Designing a minibinder against a PH domain-containing protein

The target, from Myxococcota, is a PH domain-containing protein, or possibly one domain of it: MEILMSRTKKTAVLVAERGGEWSEWVEPLRDDVDDIAIVLQRQGESPSELATRVRERVAELQLEGELVAAALVGGDRWDPDTLSARSLMIRAIVSQMVPTGQGRLFLDGGGRAGRGRHAMQALAAVVEDQVGGGIAVLTQSPAVAPMAPARAA

The starting binder has this sequence: DEELKEMKEGLELMKAFFKLFKENYKENKDNHEDNLSFLRFIKTFAKYFFKSLGFFDEKDDDEDEKELKKQAEELLKAFEELEKEMEKEQ

The two are predicted to dock like this:
Amino acid sequence: MEILMSRTKKTAVLVAERGGEWSEWVEPLRDDVDDIAIVLQRQGESPSELATRVRERVAELQLEGELVAAALVGGDRWDPDTLSARSLMIRAIVSQMVPTGQGRLFLDGGGRAGRGRHAMQALAAVVEDQVGGGIAVLTQSPAVAPMAPARAA
Amino acid sequence: DEELKEMKEGLELMKAFFKLFKENYKENKDNHEDNLSFLRFIKTFAKYFFKSLGFFDEKDDDEDEKELKKQAEELLKAFEELEKEMEKEQ
């Protein structure tokens, strides 16, 4: 038997909070990878409970291949519990993507809400500081921007 | 106008985050390092959020904008002071 690693399976995760418009992300993410996992916040599920499910799902994906793409689609809420959960989910995702050197993380603020857009841009900047350039962090919506290769900033 | 409204709303949001965090972090003393890590996250988030909202732009500020920028600077300083205080509590 040949020990030739010809191609590692590429995976993606799509996480959506309640109220987030996630469906337009499915096609762009699927085109870039072999498998996509979709984690949608359930009715009545707290932000903390969602973060736990995301961490568990991301750990399962690590066993299947390399996590190379992720999208976090936020709802309208920006209270402290929601922000804390977002930071935990992003940490779980990023910790798997940085070692690959090829990750793209999309942070979608859920449409045109001005405060949500600015807040997602700020969240992206915090994440970029934490990862030090190991992955691309983007705030573009799939409906507005083409899925072009990441460019060095 | 619209820009000033967004600045006001963003500042009030970060004030609310700071107040809630400050009032509640001592209830979870067993998680002190997690609380401190989260405070540092919120502080950095607030800096980038205020930057995106225009708080650091050097333009012709009217009196309302000057007041908001002053309050944002005071809030960021409060974040730094709480961070230092929590570091001493370890």

The structures here are computed rather than measured, so read every effect on binding as a prediction.

Problem: Our baseline is the starting design, where Leu20 in helix 1 rests on the target's Pro80 and Thr44 in helix 2 on its Val126. Is the Leu20→Asn, Thr44→Ala variant a weaker or stronger partner?

Solution: Stronger, the prediction says, and it becomes the baseline. Asn20 only grazes Pro80, while Ala44 still meets Val126. Alanine favors helices and may suit that nonpolar neighbor, but the contacts don't explain the gain.

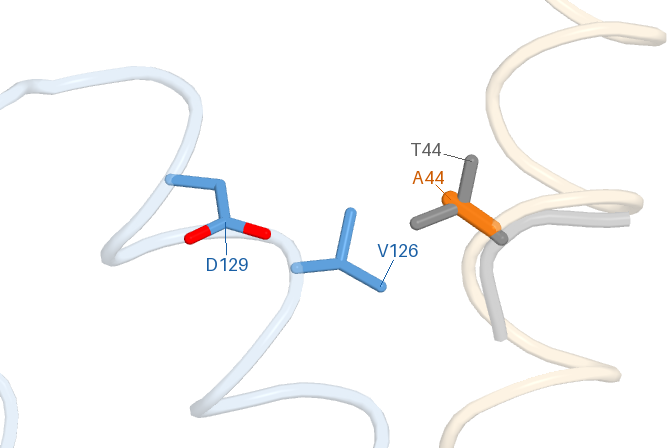
Thr44→Ala near the target's Val126 and Asp129, with the old side chain gray, the new one orange and target residues blue. Each close-up shows one of several predicted models, with close polar atoms joined by dashes; the discussion ignores those that don't recur across predictions.

Problem: The binder's Phe38 touches the target's Ser84. Its Tyr48 lies across the target's Ala122, Ala125, Val126 and Asp129, hydrogen bonding to the last. Would Phe38→Leu with Tyr48→Trp bind better or worse than the baseline?

Solution: Worse, as modeled. Leu38 still reaches Ser84, and Trp48 keeps the hydrogen bond but no longer sits against Asp129. The larger ring may fit less neatly, though either replacement could be responsible.

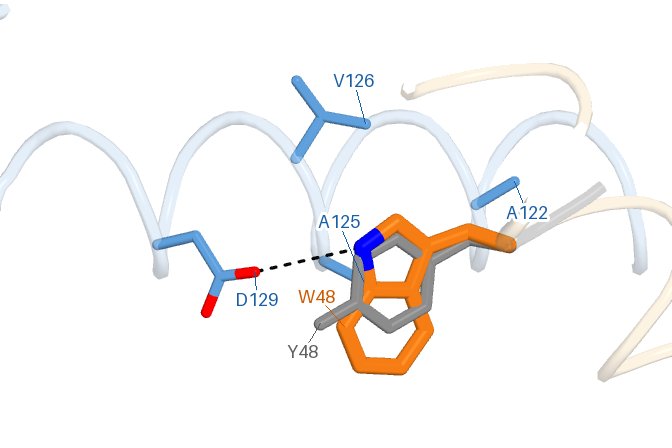
Tyr48→Trp beside the target's Ala122, Ala125, Val126 and Asp129.

Problem: The binder's Phe41 nestles against the target's Ser87, Leu123 and Val126, and its Ser52 hydrogen bonds to the target's His118 and Gln121. Does Phe41→Leu with Ser52→Ala bind more tightly or more loosely?

Solution: Far more loosely, by prediction. Leu41 reaches only Val126. Ala52 touches His118 without hydrogen bonding, and the binder's Glu6 loses its bond to that histidine too. Losing both ring and hydroxyl probably weakens separate anchors.

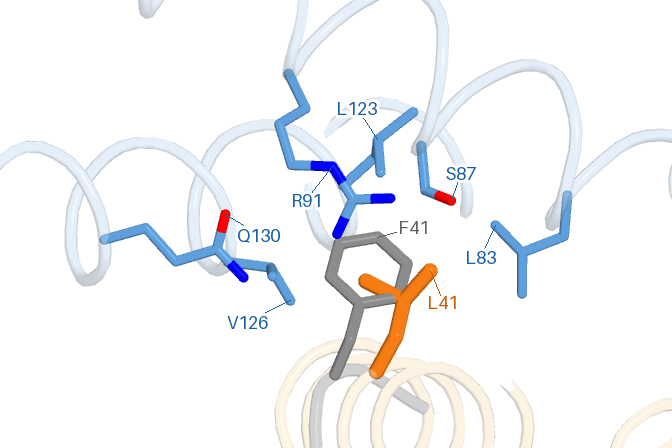
Phe41→Leu among the target's Ser87, Leu123 and Val126.

Problem: The binder's Phe45 sits among the target's Trp78, Leu83, Ala119, Ala122 and Leu123, while its Phe38 meets the target's Ser84. Is Phe38→Asn with Phe45→Ile likely to gain or lose affinity?

Solution: It is expected to lose a great deal. Asn38 finds a hydrogen bond to the target's Arg91, but Ile45 contacts only Leu123 and Val126. A short, branched side chain probably cannot fill the ring's hydrophobic pocket.

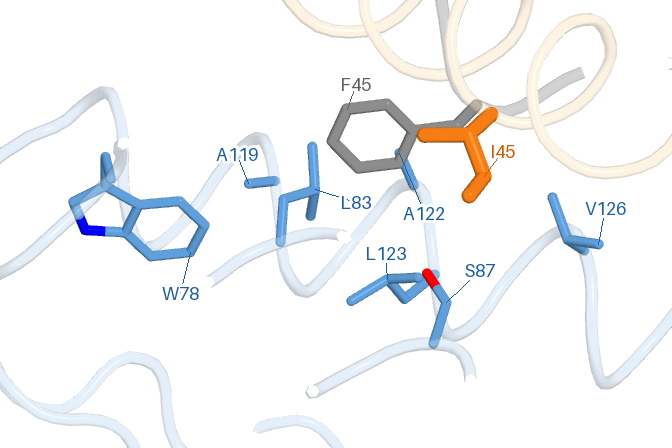
Phe45→Ile among the target's Trp78, Leu83, Ala119, Ala122 and Leu123.

Problem: Phe38 touches the target's Ser84, and Phe41 its Ser87, Leu123 and Val126. Before Phe38→Tyr with Phe41→Tyr goes on the order sheet, does it hurt binding?

Solution: No, it is predicted to be essentially neutral, and the baseline stays. Both tyrosines keep those contacts. Tyr41 adds the target's Leu83, while the binder's Ala44 slips off Val126. Retaining the rings seems to preserve the fit.

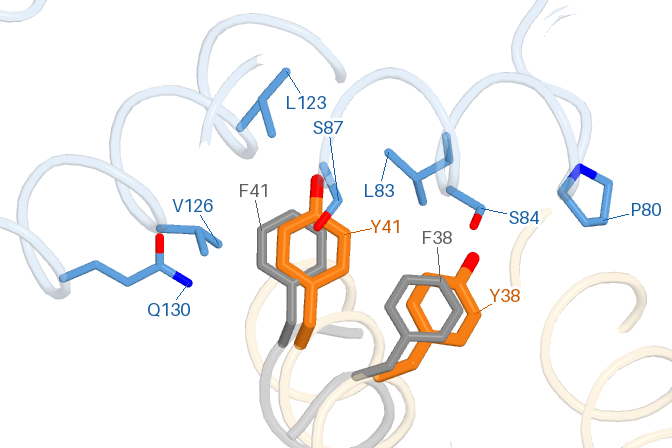
Phe38→Tyr and Phe41→Tyr near the target's Leu83, Ser84, Ser87, Leu123 and Val126.

Problem: The binder's Glu6 hydrogen bonds to the target's His118, and its Phe49 leans on the target's Arg115, His118 and Ala119. Is the Glu6→His, Phe49→Trp variant a weaker or stronger partner?

Solution: Much weaker, the modeling suggests. His6 has no lasting contact, Trp49 keeps only Ala119, and the binder's Ser52 loses its hydrogen bonds to His118. The bulkier ring may disrupt the arrangement around that histidine.

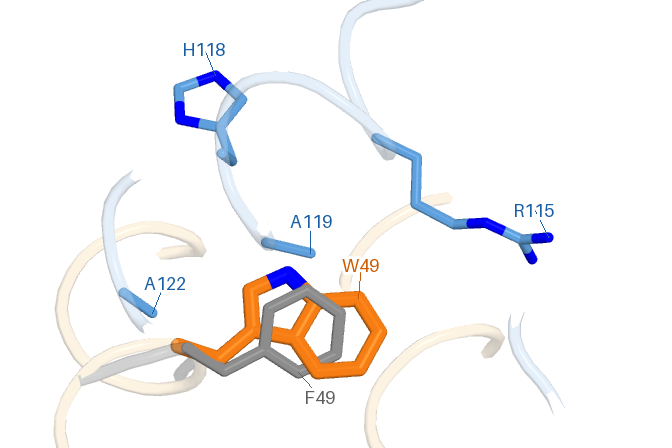
Phe49→Trp near the target's Arg115, His118 and Ala119.

Problem: The binder's Phe38 rests on the target's Ser84, while Glu63, in its third helix, makes no regular target contact. Would Phe38→Gln with Glu63→Pro bind better or worse?

Solution: Better, as modeled, and both replacements join the baseline. Gln38 hydrogen bonds to the target's Ser87 and Arg91, and the binder's Leu13, Met14 and Ala16 gain contacts around the target's Pro80 and Leu83. An amide plausibly suits the serine and arginine, though Pro63, still off the interface, could contribute indirectly.

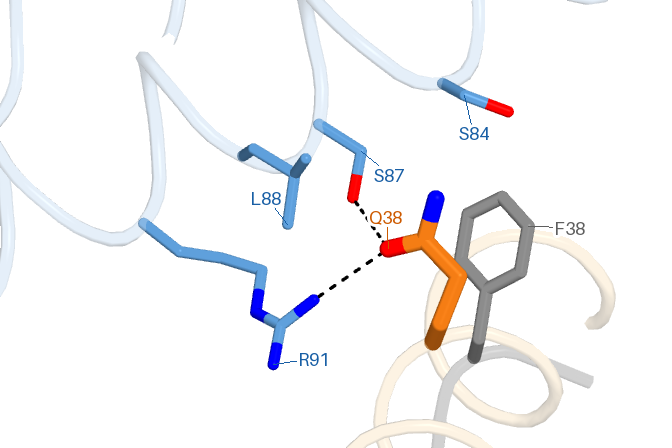
Phe38→Gln near the target's Ser84, Ser87 and Arg91.

Problem: In the binder's helix 1, Glu9 forms a salt bridge with the target's Arg115, and Leu13 covers the target's Trp78, Asp79 and Pro80. Does Glu9→Leu with Leu13→Gly bind more tightly or more loosely?

Solution: Much more loosely, by prediction. Leu9 touches Arg115, whose salt bridge passes to the binder's Glu6, and Gly13 makes no consistent contact. Glycine probably leaves the target's loop uncovered and may loosen the helix.

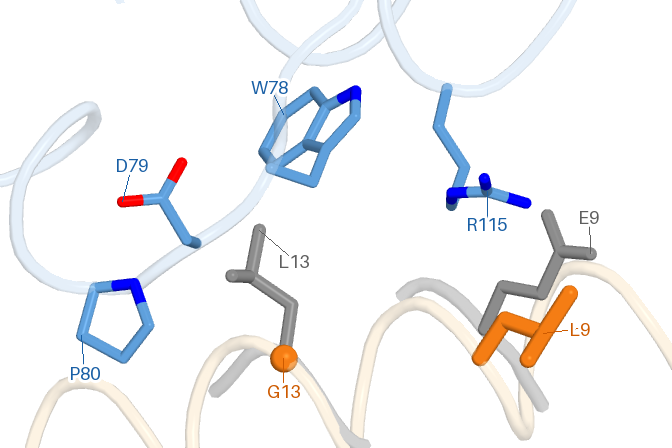
Glu9→Leu and Leu13→Gly near the target's Trp78, Asp79, Pro80 and Arg115.

Problem: The binder's Met14 contacts the target's Leu83, and its Gln38 hydrogen bonds to the target's Ser87 and Arg91. Is Met14→Leu with Gln38→Phe likely to gain or lose affinity?

Solution: A large loss is expected. Leu14 hardly reaches Leu83, and Phe38 lies against the target's Ser84 and Ser87 without hydrogen bonding. This supports glutamine at 38, though losing methionine's reach may also matter.

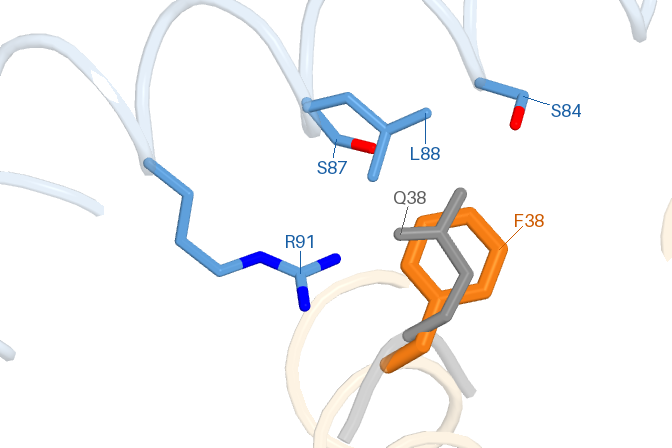
Gln38→Phe near the target's Ser84, Ser87 and Arg91.

Problem: The binder's Phe17 presses on the target's Pro80 and Leu83, and its Ser52 bonds to the target's His118 and Gln121. Before we order Phe17→Met with Ser52→Asn, does it hurt binding?

Solution: Yes, predicted binding suffers. Met17 keeps both neighbors, but the binder's Met14 and Ile42 lose Leu83. Asn52 bonds to the backbone of His118 and drops Gln121. Serine's compact hydroxyl may fit there better.

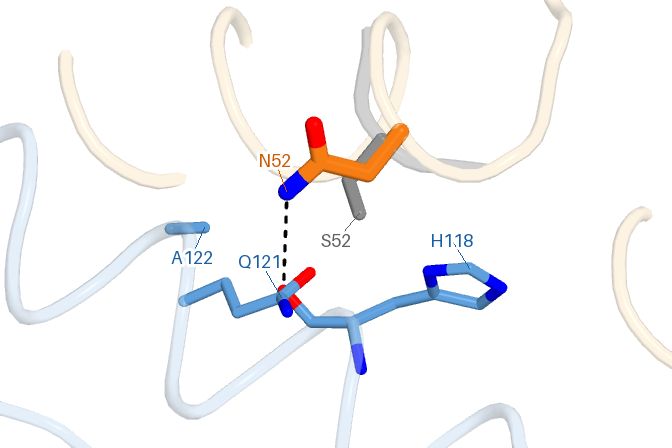
Ser52→Asn beside the target's His118 and Gln121.

Problem: The binder's Tyr48 spans the target helix from Ala122 to Asp129, and its Leu53 touches the target's His118. Is the Tyr48→Arg, Leu53→Asp variant a weaker or stronger partner?

Solution: Far weaker, the prediction says, and no reliable bound arrangement emerges. Arginine could in principle pair with Asp129, but charged groups probably make poor covers for the alanines, valine and histidine ring.

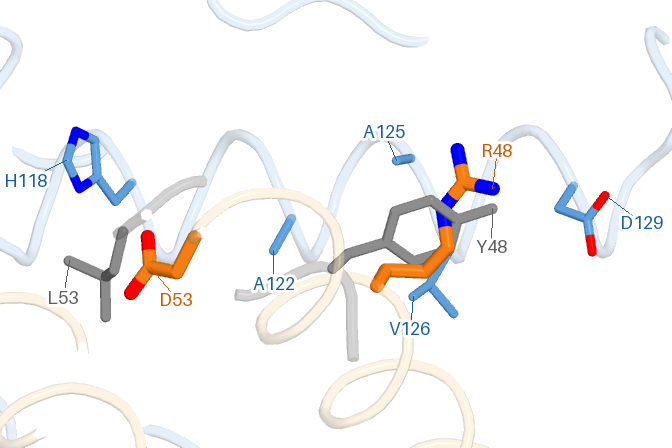
Tyr48→Arg and Leu53→Asp with the target's His118, Ala122, Val126 and Asp129.

Problem: The binder's Phe41 now contacts the target's Ser87, Arg91, Leu123, Val126 and Gln130, and its Phe45 the target's Leu83, Ala119, Ala122 and Leu123. Would Phe41→Val with Phe45→Val bind better or worse?

Solution: Far worse, as modeled, and the binder cannot be placed with confidence. Valine is hydrophobic but probably too small to fill the space between these target helices.

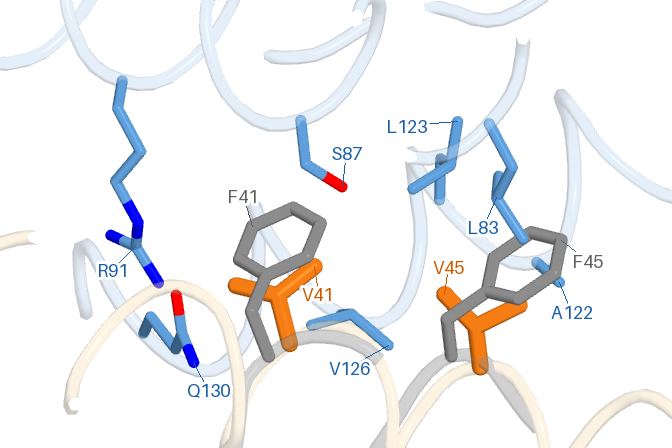
Phe41→Val and Phe45→Val with the target's Leu83, Ser87, Leu123 and Val126.

Problem: The binder's Glu9 pairs with the target's Arg115, and its Phe41 bridges the target helices carrying Ser87 and Leu123. Does Glu9→Gly with Phe41→Leu bind more tightly or more loosely?

Solution: More loosely, by prediction. Gly9 scarcely meets Arg115, and Leu41 holds only Ser87. Leucine again seems unable to span both helices, although the missing salt bridge may share the blame.

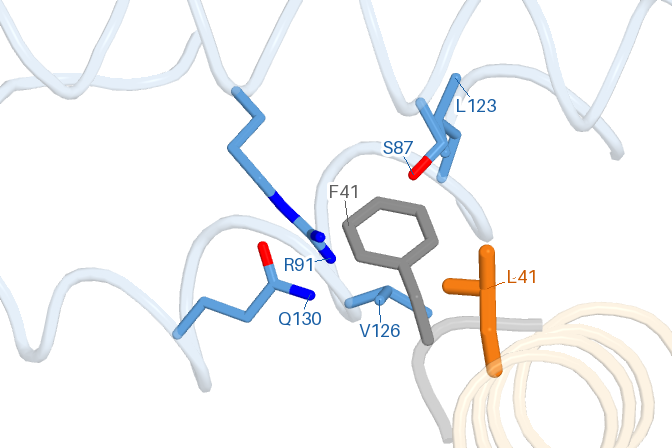
Phe41→Leu among the target's Ser87, Arg91, Leu123, Val126 and Gln130.

Problem: The binder's Leu13 lies over the target's Trp78, Asp79 and Pro80, while its Ser37 just brushes the target's Arg91. Is Leu13→Met with Ser37→Asn likely to gain or lose affinity?

Solution: A loss is expected. Asn37 stays marginal, Met13 retains only Trp78, and the binder's Met14 and Ala16 lose their contacts. Leucine's branched shape may seat helix 1 better.

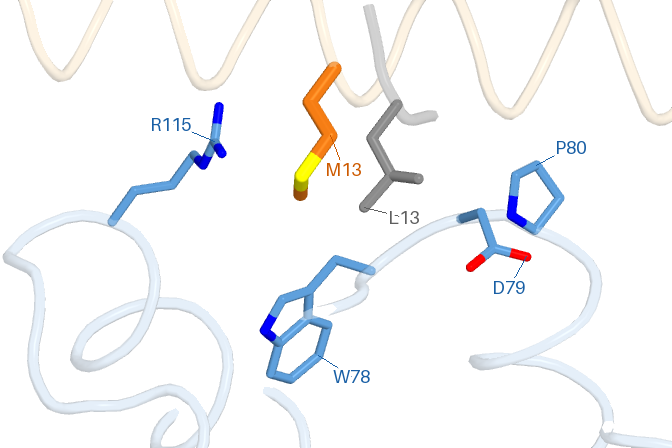
Leu13→Met beside the target's Trp78, Asp79 and Pro80.

Problem: The binder's Asn20 skims the target's Pro80 and Asp81, and its Leu53 rests on the target's His118. Before Asn20→Gln with Leu53→Glu goes on the order sheet, does it hurt binding?

Solution: Yes, predicted binding suffers badly. Gln20 hydrogen bonds to Asp81 and Glu53 to His118, but the binder's Met14 and Ile42 lose the target's Leu83, and its Ala16 loses Pro80. New hydrogen bonds, which compete with water, may not repay the lost hydrophobic packing.

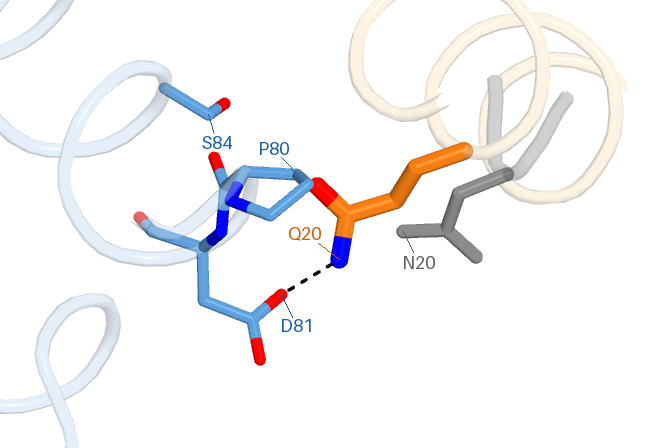
Asn20→Gln near the target's Pro80 and Asp81.

Problem: The binder's Tyr48 covers the target's Ala122, Ala125 and Val126 and bonds to its Asp129, while the binder's Leu53 meets the target's His118. Is the Tyr48→Asn, Leu53→Glu variant a weaker or stronger partner?

Solution: Much weaker, the modeling suggests, with no trustworthy placement on the target. Asparagine probably lacks tyrosine's reach and surface, and an acid at 53 again accompanies a large predicted loss.

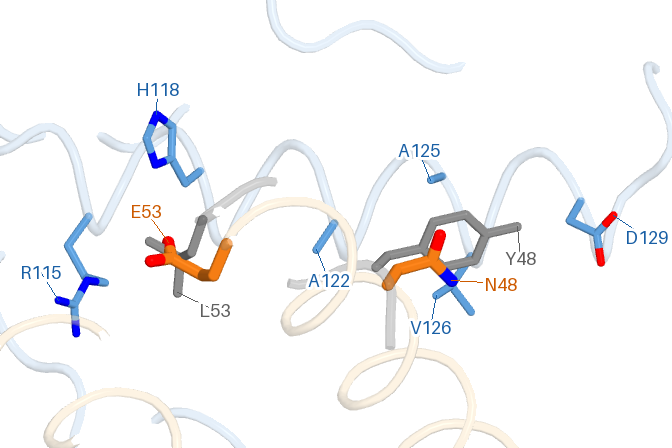
Tyr48→Asn and Leu53→Glu with the target's His118, Ala122, Val126 and Asp129.

Problem: In the binder's helix 1, Ala16 touches the target's Pro80, and Asn24 has no persistent target contact. Would Ala16→Gly with Asn24→Glu bind better or worse?

Solution: Better, as modeled, so both are kept. Gly16 only grazes Pro80, and Glu24 stays off the interface. Elsewhere, the binder's Leu13 gains the target's Leu83, and its Asp34 forms salt bridges with the target's Arg55 and Arg91. The binder may settle a little differently, though neither replacement's own contacts explain the gain.

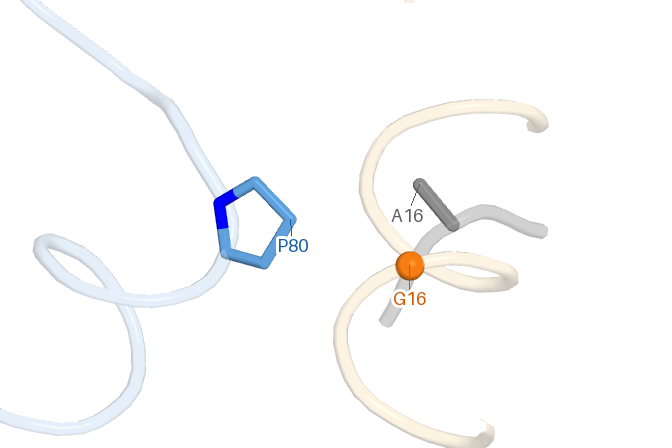
Ala16→Gly beside the target's Pro80.

That variant is the best overall. It carries Ala16→Gly, Leu20→Asn, Asn24→Glu, Phe38→Gln, Thr44→Ala and Glu63→Pro, and is predicted to bind far better than the start, with a confidently modeled interface.

Its sequence is: DEELKEMKEGLELMKGFFKNFKEEYKENKDNHEDNLSQLRFIKAFAKYFFKSLGFFDEKDDDPDEKELKKQAEELLKAFEELEKEMEKEQ

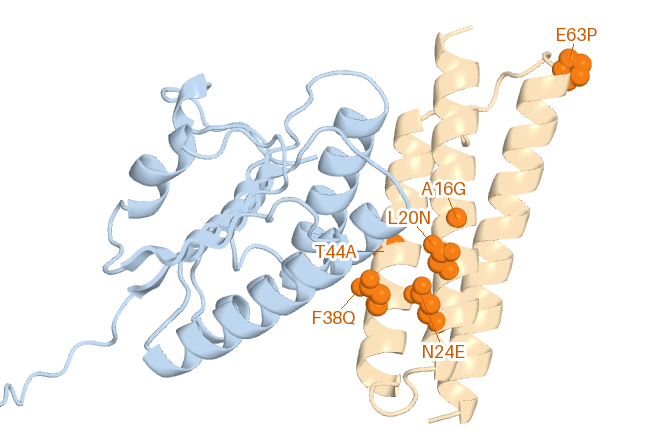
The final complex, with the target pale blue, the binder pale orange and side chains that differ from the start as orange spheres.

So what does this target want? Replacements came in pairs, so single positions are read by inference, but the predictions favor an aromatic core on the binder's helix 2. That means Phe41 (or perhaps tyrosine) and Phe45 around the target's Leu83, Leu123 and Val126, Tyr48 reaching the target's Asp129, and Phe49 by its Ala119. Beside the target's His118, they favor a small hydroxyl at binder position 52 and a nonpolar leucine at 53.

On helix 1, they favor Leu13, Met14 and Phe17 gathered around the target's Leu83, with small residues at 16 and 20. At the edges, they favor matched polar groups: binder Glu9 for the target's Arg115, Asp34 for its Arg55 and Arg91, and Gln38 for its Ser84, Ser87 and Arg91.

The predictions disfavor shrinking the core rings, swapping in tryptophan at 48 or 49, putting an acid at 53, stripping the side chain from 13, and trading hydrophobic packing for extra hydrogen bonds.